Engineer: The site on this DUF2241 domain-containing protein sets an exposed strand edge beside a helical surface of mixed greasy and charged residues. How does a 67-residue minibinder satisfy both?
Target: MSHSGESNLDELVKLMNPNLEDEVFVFSKLPLDSKQALDFMVKISDLGVKMLFREREAWTLILPKSMANAEKLEYMFECRQITLNVHSSLDAVGFLAAITTELASKLRIGVNPVSGFYHDHLFVPTGTEEQVIEALRQMSAARGQRDSQSTISKG
Starting binder: SRYAVVRVDGLTLFFKDGRPVEIIADRPPSEDSERVKRILREYLERLMSSPPEDRDRIFEEFLRRLR

Predicted complex (target, then binder):
Amino acid sequence: MSHSGESNLDELVKLMNPNLEDEVFVFSKLPLDSKQALDFMVKISDLGVKMLFREREAWTLILPKSMANAEKLEYMFECRQITLNVHSSLDAVGFLAAITTELASKLRIGVNPVSGFYHDHLFVPTGTEEQVIEALRQMSAARGQRDSQSTISKG
Amino acid sequence: SRYAVVRVDGLTLFFKDGRPVEIIADRPPSEDSERVKRILREYLERLMSSPPEDRDRIFEEFLRRLR
């Protein structure tokens, strides 16, 4: 439903400028309350870990596939990181919802978003990253076309 | 429950009652990274070996050392 109140969301979509990171990542886990988890928390940057999240069963982490192999971790979900170059906590909720809905409906791809302090990131299955980037760019372009078509219609 | 967010060394650390529950690395490490790693390790080790009633004091000391 299009209202004059969507301009901030439309601006975020138009300006998101998705960027593909070079590395291949995986999801893995570490035992709770373990020396291994403590070591990983201290050495996050050295290990290239992008996220550690404590769940009831274990720590979930995202790290480079090469590092998971070097550390002999079991892992799943080979993926690529796409950074969205816009940020707002209020618009991030609506913004990510719009993106995940578009990707699910258009590409039938499940996406794992991670919200950093500055940017949102999408972790998408390896092999889908170019399709996702293209879909996001088309989404940005379509919002620019909506603004142009709306301006022409009014005037 | 008491929550805290600490941003240091390119990390955003989320704490609940002094225990880390989420860490996100979304910026490069700082030039002070080795000091931060040492302080963090010492805190985590103290947390594991300390009774629950000491957690607030230990966490406040950890924050002070990061400054």
């Amino acid at each position: 439903m299009s209202h004059s109140g969507e301009s901030n969301l439309d601006e975020l979509v138009k300006l998101m400028n998705p960027n593909l990171e070079d590395e291949v990542f995986v999801f893995s886990k570490l035992p709770l309350d373990s020396k291994q988890a403590l070591d990983f928390m201290v050495k996050i940057s050295d290990l290239g870990v992008k996220m550690l999240f404590r769940e009831r069963e274990a720590w979930t982490l995202i790290l480079p596939k090469s590092m998971a192999n070097a550390e002999k971790l079991e892992y799943m979900f080979e993926c690529r990181q796409i950074t969205l170059n816009v940020h707002s906590s209020l618009d991030a909720v609506g913004f990510l919802a719009a993106i995940t809905t578009e990707l699910a409906s258009k590409l039938r791809i499940g996406v794992n978003p991670v919200s950093g302090f500055y940017h949102d990131h999408l972790f998408v299955p390896t092999g889908t990253e170019e399709q996702v980037i293209e879909a996001l760019r088309q989404m940005s372009a379509a919002r620019g076309q909506r603004d142009s078509q709306s301006t022409i219609s009014k005037g | 429950s008491r929550y805290a967010v600490v941003r240091v060394d390119g990390l955003t650390l989320f704490f609940k009652d002094g225990r880390p529950v989420e860490i996100i690395a979304d910026r490069p490490p700082s030039e002070d990274s080795e000091r931060v790693k040492r302080i963090l390790r010492e805190y985590l080790e103290r947390l594991m070996s300390s009774p629950p009633e000491d957690r607030d004091r230990i966490f406040e000391e950890f924050l002070r050392r990061l400054r």

Analyst: In the model, its third strand pairs with that edge while its first helix lies against the helical surface. All structures here are computed, as is every verdict on whether binding rises, falls or holds. Each round is compared with the reference, the best design so far.

Engineer: What does D26N+K37W do to the starting binder?

Analyst: Binder Asp26 hydrogen-bonds to the backbone of target Phe117, and Lys37 touches target Val42 and forms a salt bridge with Asp46. The pair is predicted to destabilize the complex severely. No reliable binding arrangement emerges, so neither mutation can be singled out.

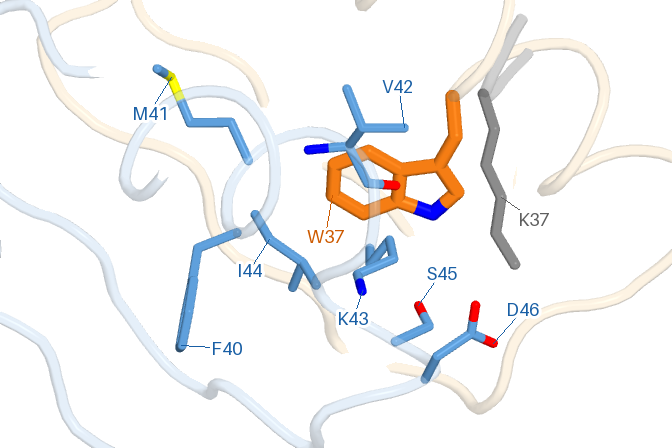
K37W laid onto the earlier pose near target Val42 and Asp46, with the old side chain gray, the new orange and target residues blue. The close-ups each come from a single predicted structure, whose polar contacts are dashed; the text goes by what most predictions agree on, which may be fewer bonds.

Engineer: And M48L?

Analyst: Binder Met48 grazes target Asp33 and Leu38. Computed binding goes down. Leucine brushes only Leu38, so methionine's reach may matter, though such faint contacts explain little.

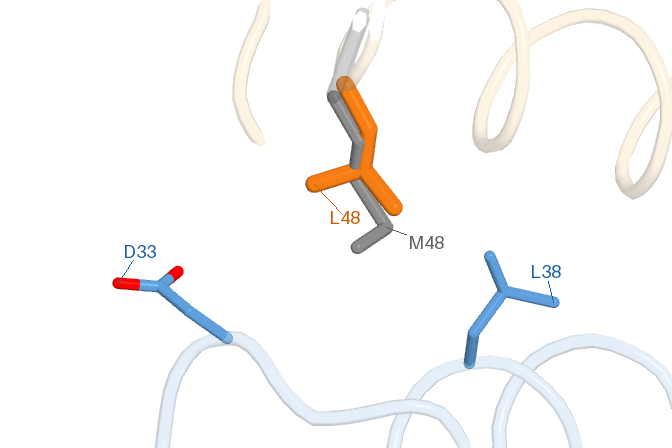
M48L with target Asp33 and Leu38.

Engineer: What about V21Q+E22K, on the pairing strand?

Analyst: Binder Val21 rests against target Arg54, their backbones hydrogen-bonded, and Glu22 lies on target Phe53. Computed binding goes up, making this the reference. The backbone bond and Phe53 contact persist, while position 21's packing fades, as do binder Pro20's contact with target Trp59 and binder Arg27's hydrogen bond to target Tyr118. Lysine may suit the aromatic ring better than a carboxylate does, but neither mutation is isolated.

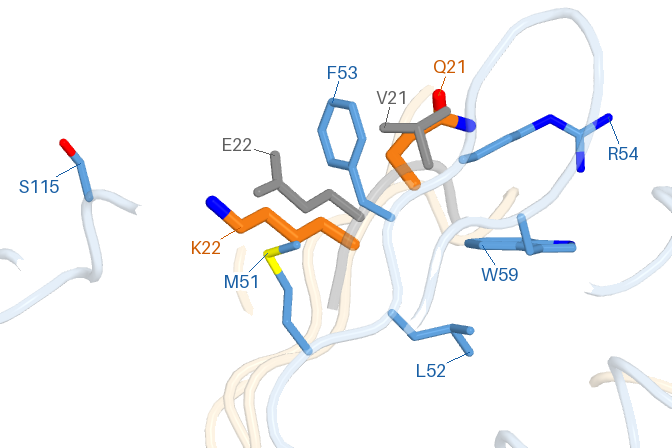
V21Q+E22K with target Phe53, Arg54 and Trp59.

Engineer: How does D56N fare?

Analyst: Asp56, in the binder's second helix, has no lasting target contact. Computed binding is essentially unchanged, and the reference stays. Asparagine makes no steady contact either.

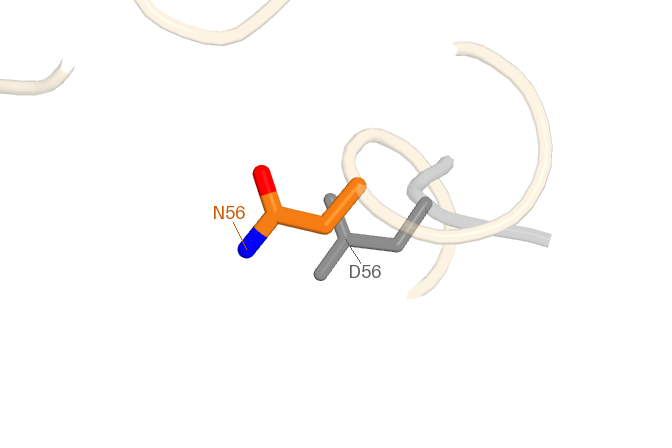
D56N, with no target residue close enough to draw.

Engineer: Take R41Y.

Analyst: Binder Arg41 covers target Leu38 and Val42 and pairs with Asp39, although target Lys35 puts a like charge nearby. Computed binding drops sharply. Tyrosine keeps the packing, and binder Glu45 and Met48 gain contacts with target Leu38 and Asp33, respectively. The missing salt bridge probably outweighs all that.

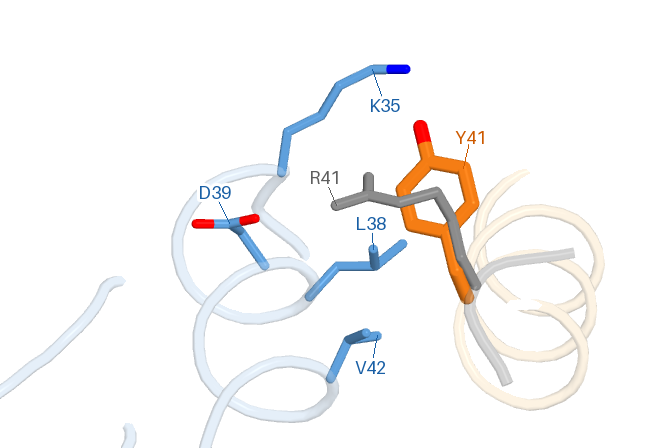
R41Y with target Lys35, Leu38, Asp39 and Val42.

Engineer: What comes of A25G+D26N+P29K?

Analyst: Binder Ala25 shares a backbone hydrogen bond with target Lys50, Asp26 now skims target Tyr118, and Pro29 sits on target Ser45. The set is predicted to destabilize the complex greatly, leaving its geometry uncertain. Adding glycine and removing proline could loosen the strand's end and the following loop.

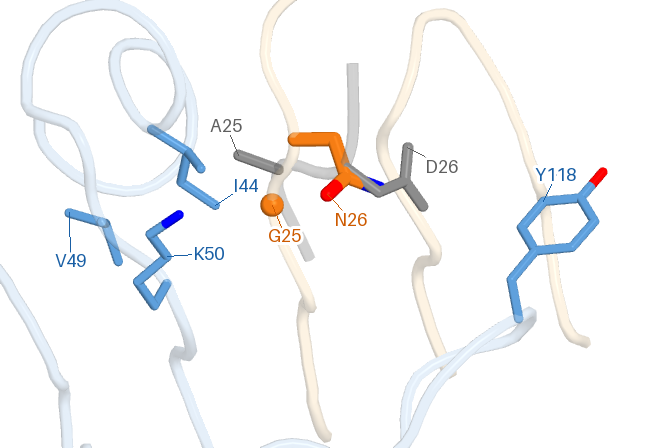
A25G and D26N with target Ile44, Val49, Lys50 and Tyr118.

Engineer: And L40M?

Analyst: Binder Leu40 leans on target Val42. This mutation is predicted to stabilize the complex and joins the reference. Methionine only grazes target Met41 and Val42, but binder Arg27 regains its hydrogen bond to target Tyr118. A flexible side chain may let the binder settle better.

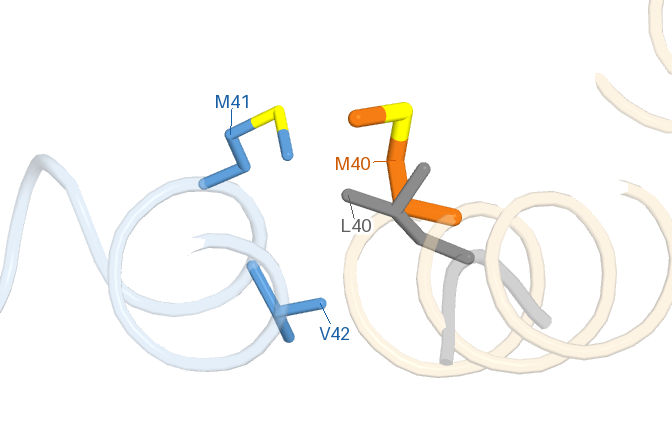
L40M with target Met41 and Val42.

Engineer: What does R19Y+P20H+M40V do?

Analyst: Binder Arg19 lies near the like charge of target Arg54, Pro20 rests on target Met41, and Met40 has those light contacts. Computed binding falls steeply, with no dependable placement for the binder. Losing proline's rigidity might contribute, but the mutations cannot be separated.

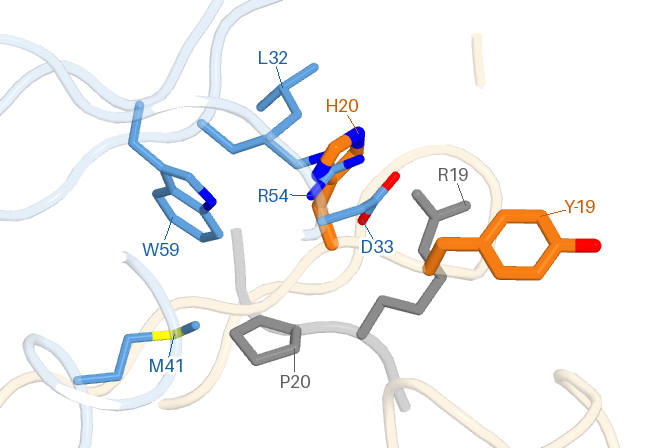
R19Y and P20H laid onto the earlier pose near target Asp33, Met41, Arg54 and Trp59.

Engineer: How about P20A+Q21V+R41I?

Analyst: Binder Pro20 contacts target Met41, Gln21 bonds to target Arg54's backbone, and Arg41 spans target Leu38, Val42 and Asp39. Computed binding goes far down. The arrangement is too uncertain to read, though isoleucine, like tyrosine, cannot form the Asp39 salt bridge.

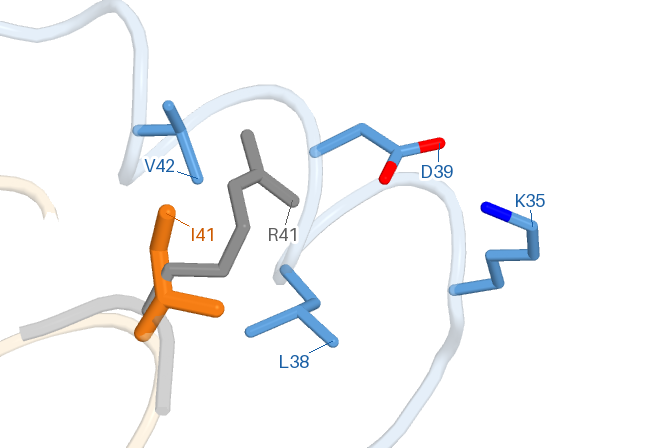
R41I with target Lys35, Leu38, Asp39 and Val42.

Engineer: And P20L+Q21V+K37R?

Analyst: Binder Pro20 and Gln21 start from those same contacts, and Lys37 meets target Val42 and Asp46. The combination is predicted to destabilize the complex. Arg37 keeps lysine's contacts and Val21 packs against target Arg54 again, but Leu20 only skims target Met41, Arg54 and Trp59. Poorer packing at position 20 is a plausible, unproven cause.

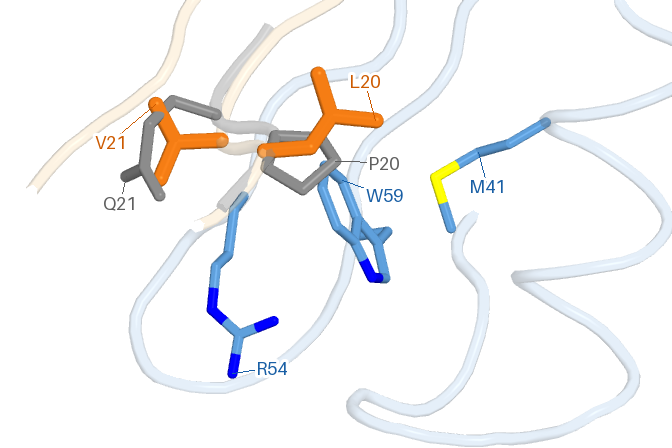
P20L and Q21V with target Met41, Arg54 and Trp59.

Engineer: What happens with K37Q?

Analyst: Binder Lys37 lies across target Val42 and pairs its charge with Asp46. Computed binding holds roughly level, so the reference keeps lysine. Glutamine retains the packing and hydrogen-bonds to Asp46, suggesting that a neutral donor is enough here.

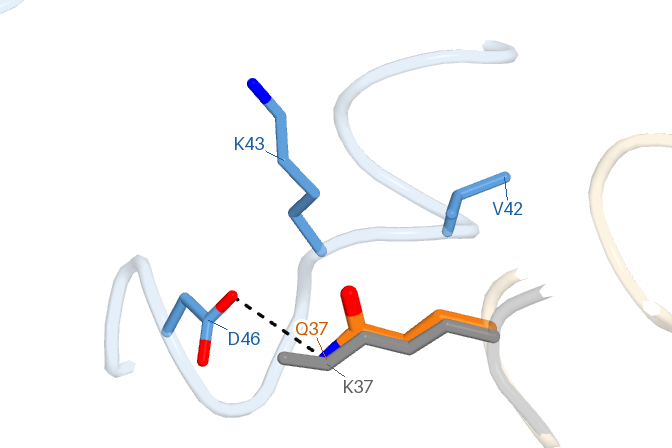
K37Q with target Val42, Lys43 and Asp46.

Engineer: What about I24L+P29V?

Analyst: Binder Ile24 lightly touches target Lys50, Met51 and Val114 through Gly116, while Pro29 rests on target Ser45. A large fall in computed binding follows. Leu24 presses on Met51 and Gly116 and Val29 keeps Ser45, but binder Arg27 loses its bond to target Tyr118. Either mutation could be shifting the loop between them.

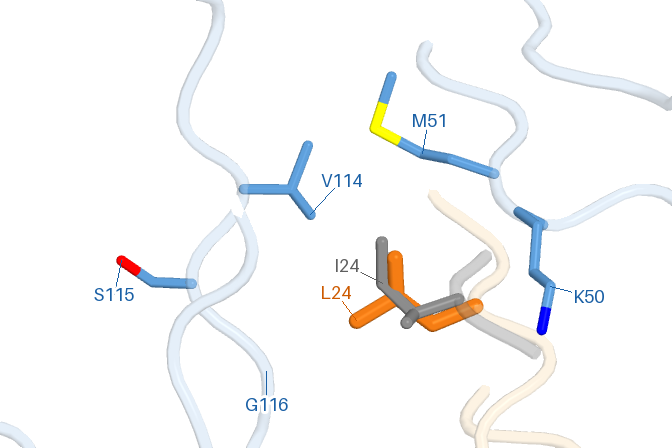
I24L with target Lys50, Met51, Val114, Ser115 and Gly116.

Engineer: And I23V?

Analyst: Binder Ile23 nestles among target Met41, Ile44 and Leu52, pairing with Leu52's backbone. The mutation is predicted to destabilize the complex substantially. Valine keeps all but the Met41 contact, and the bond from binder Arg27 to target Tyr118 disappears. One carbon less apparently underfills this hydrophobic pocket.

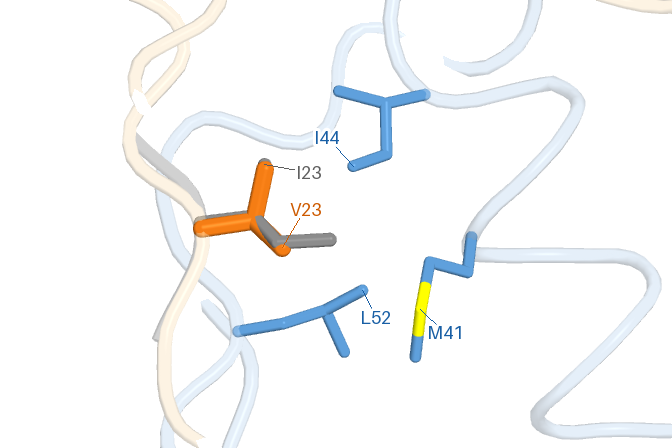
I23V with target Met41, Ile44 and Leu52.

Engineer: What does K22F do?

Analyst: Binder Lys22 lies against target Phe53. Computed binding declines. Phenylalanine touches both Phe53 and target Met51, so the contacts don't explain the loss. Lysine's charge or flexibility may be useful.

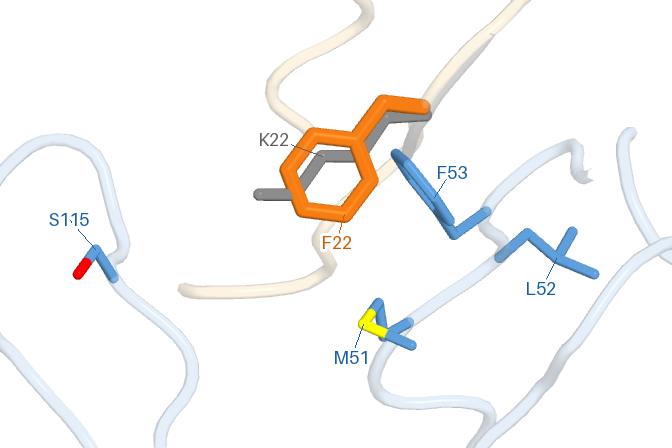
K22F with target Met51, Leu52, Phe53 and Ser115.

Engineer: How does P20G+I23L fare?

Analyst: Binder Pro20 and Ile23 both contact target Met41, and Ile23 also meets Ile44 and Leu52. Computed binding plunges, and no trustworthy pose results. Glycine may slacken the strand, and leucine, branched differently from isoleucine, may fit the pocket poorly.

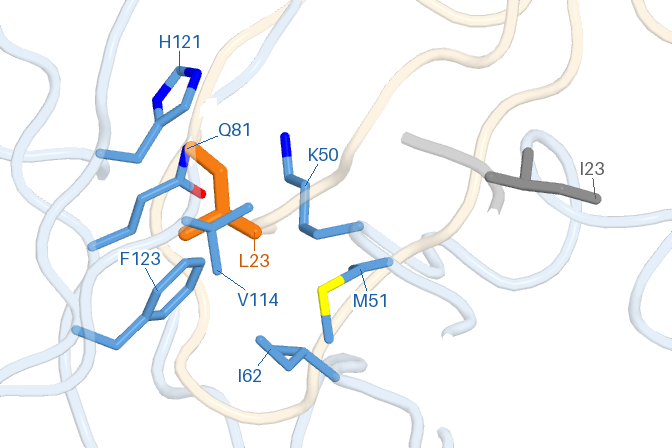
I23L laid onto the earlier pose, with target residues including Lys50, Met51 and Val114.

Engineer: Consider L44W.

Analyst: Binder Leu44 fits against target Leu38 and Met41. This is predicted to destabilize the complex heavily. Tryptophan keeps both and adds target Val42, while binder Pro20 and Met48 gain packing on target Trp59 and Leu38, respectively. The contacts show no cause, but the bulky ring may strain the fit.

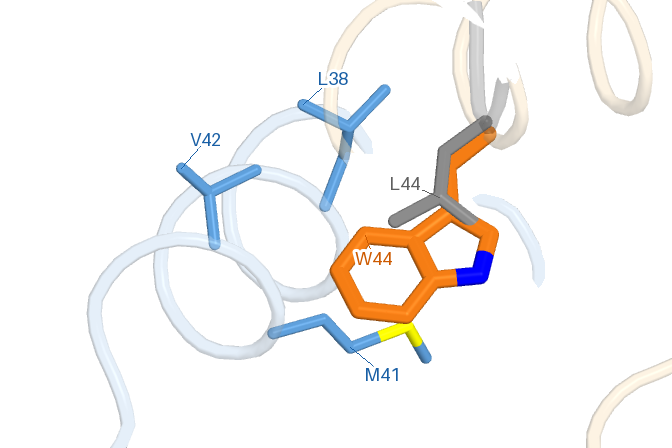
L44W with target Leu38, Met41 and Val42.

Engineer: What about F14R+D56N+R57A?

Analyst: None of these binder residues touches the target steadily. Computed binding goes up, and all three mutations enter the reference. The replacements also stay clear, yet binder Pro20, Lys22 and Met40 gain packing on target Trp59, Met51 and Val42, respectively. The effect is presumably indirect, through the binder's fold. D56N alone made little difference earlier, which points toward the others or the combination.

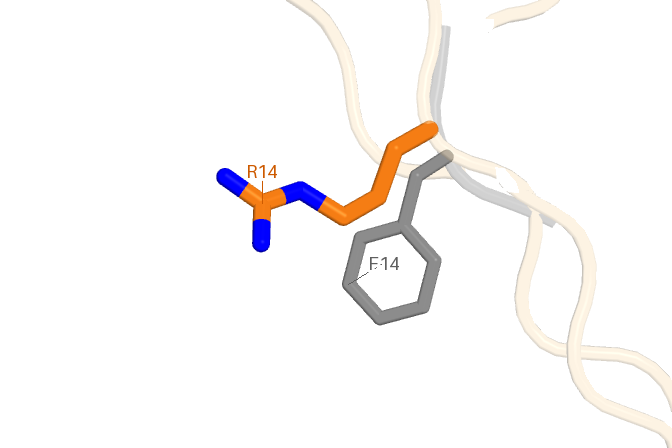
F14R, with no target residue close enough to draw.

Engineer: And L11N+R19Q+L47V?

Analyst: Binder Leu11 packs against target Ile44, Arg19 sits near target Arg54, and Leu47 has no stable target contact. Computed binding goes down. Gln19 removes the like-charge pairing and Val47 stays clear, but Asn11 scarcely reaches Ile44. Putting a polar group at that hydrophobic contact may be the cost.

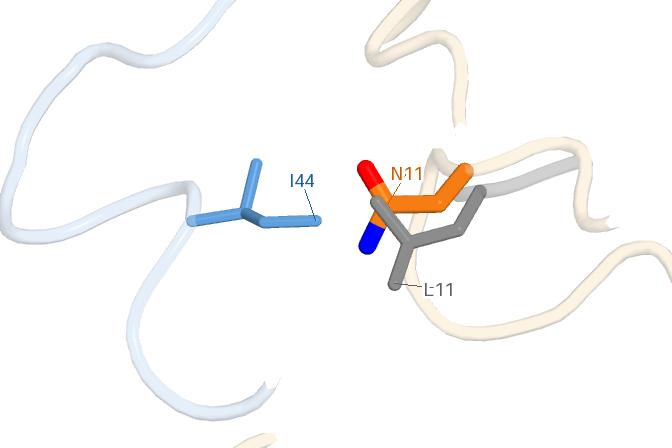
L11N with target Ile44.

Engineer: Which design comes out best?

Analyst: The one carrying F14R+V21Q+E22K+L40M+D56N+R57A. Its computed binding is far above the starting binder's, and its interface is modelled with confidence.
Final binder: SRYAVVRVDGLTLRFKDGRPQKIIADRPPSEDSERVKRIMREYLERLMSSPPEDRNAIFEEFLRRLR

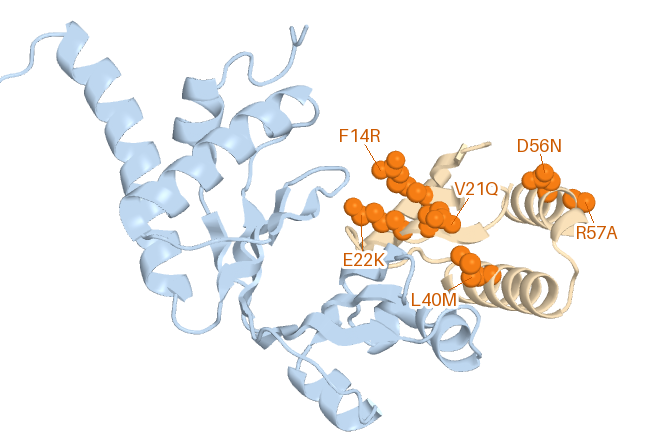
The final complex, with the target pale blue, the binder pale orange and side chains that differ from the start as orange spheres.

Engineer: So what does this target want from a binder?

Analyst: The predictions favor a strand whose positions 21, 23 and 25 pair with the backbones of target Arg54, Leu52 and Lys50. They favor hydrophobic side chains sized to fit around target Leu38, Met41 and Ile44, above all binder Ile23 and Leu44, with Met48 and probably Pro20 and Leu11 in support. Flexible Met40 suits the spot by target Val42, and Lys22 suits target Phe53.

On the polar side, they favor binder Arg41 against target Asp39, and lysine or glutamine at 37 facing target Asp46. The best design also has its Asp26 and Arg27 hydrogen-bonded to target Phe117 and Tyr118.

They argue against shrinking Ile23 and against aromatics at binder positions 22, 41 and 44, even where contacts multiply. Replacing Pro20, Asp26 or Pro29 also looks risky, although those mutations appear only in combinations.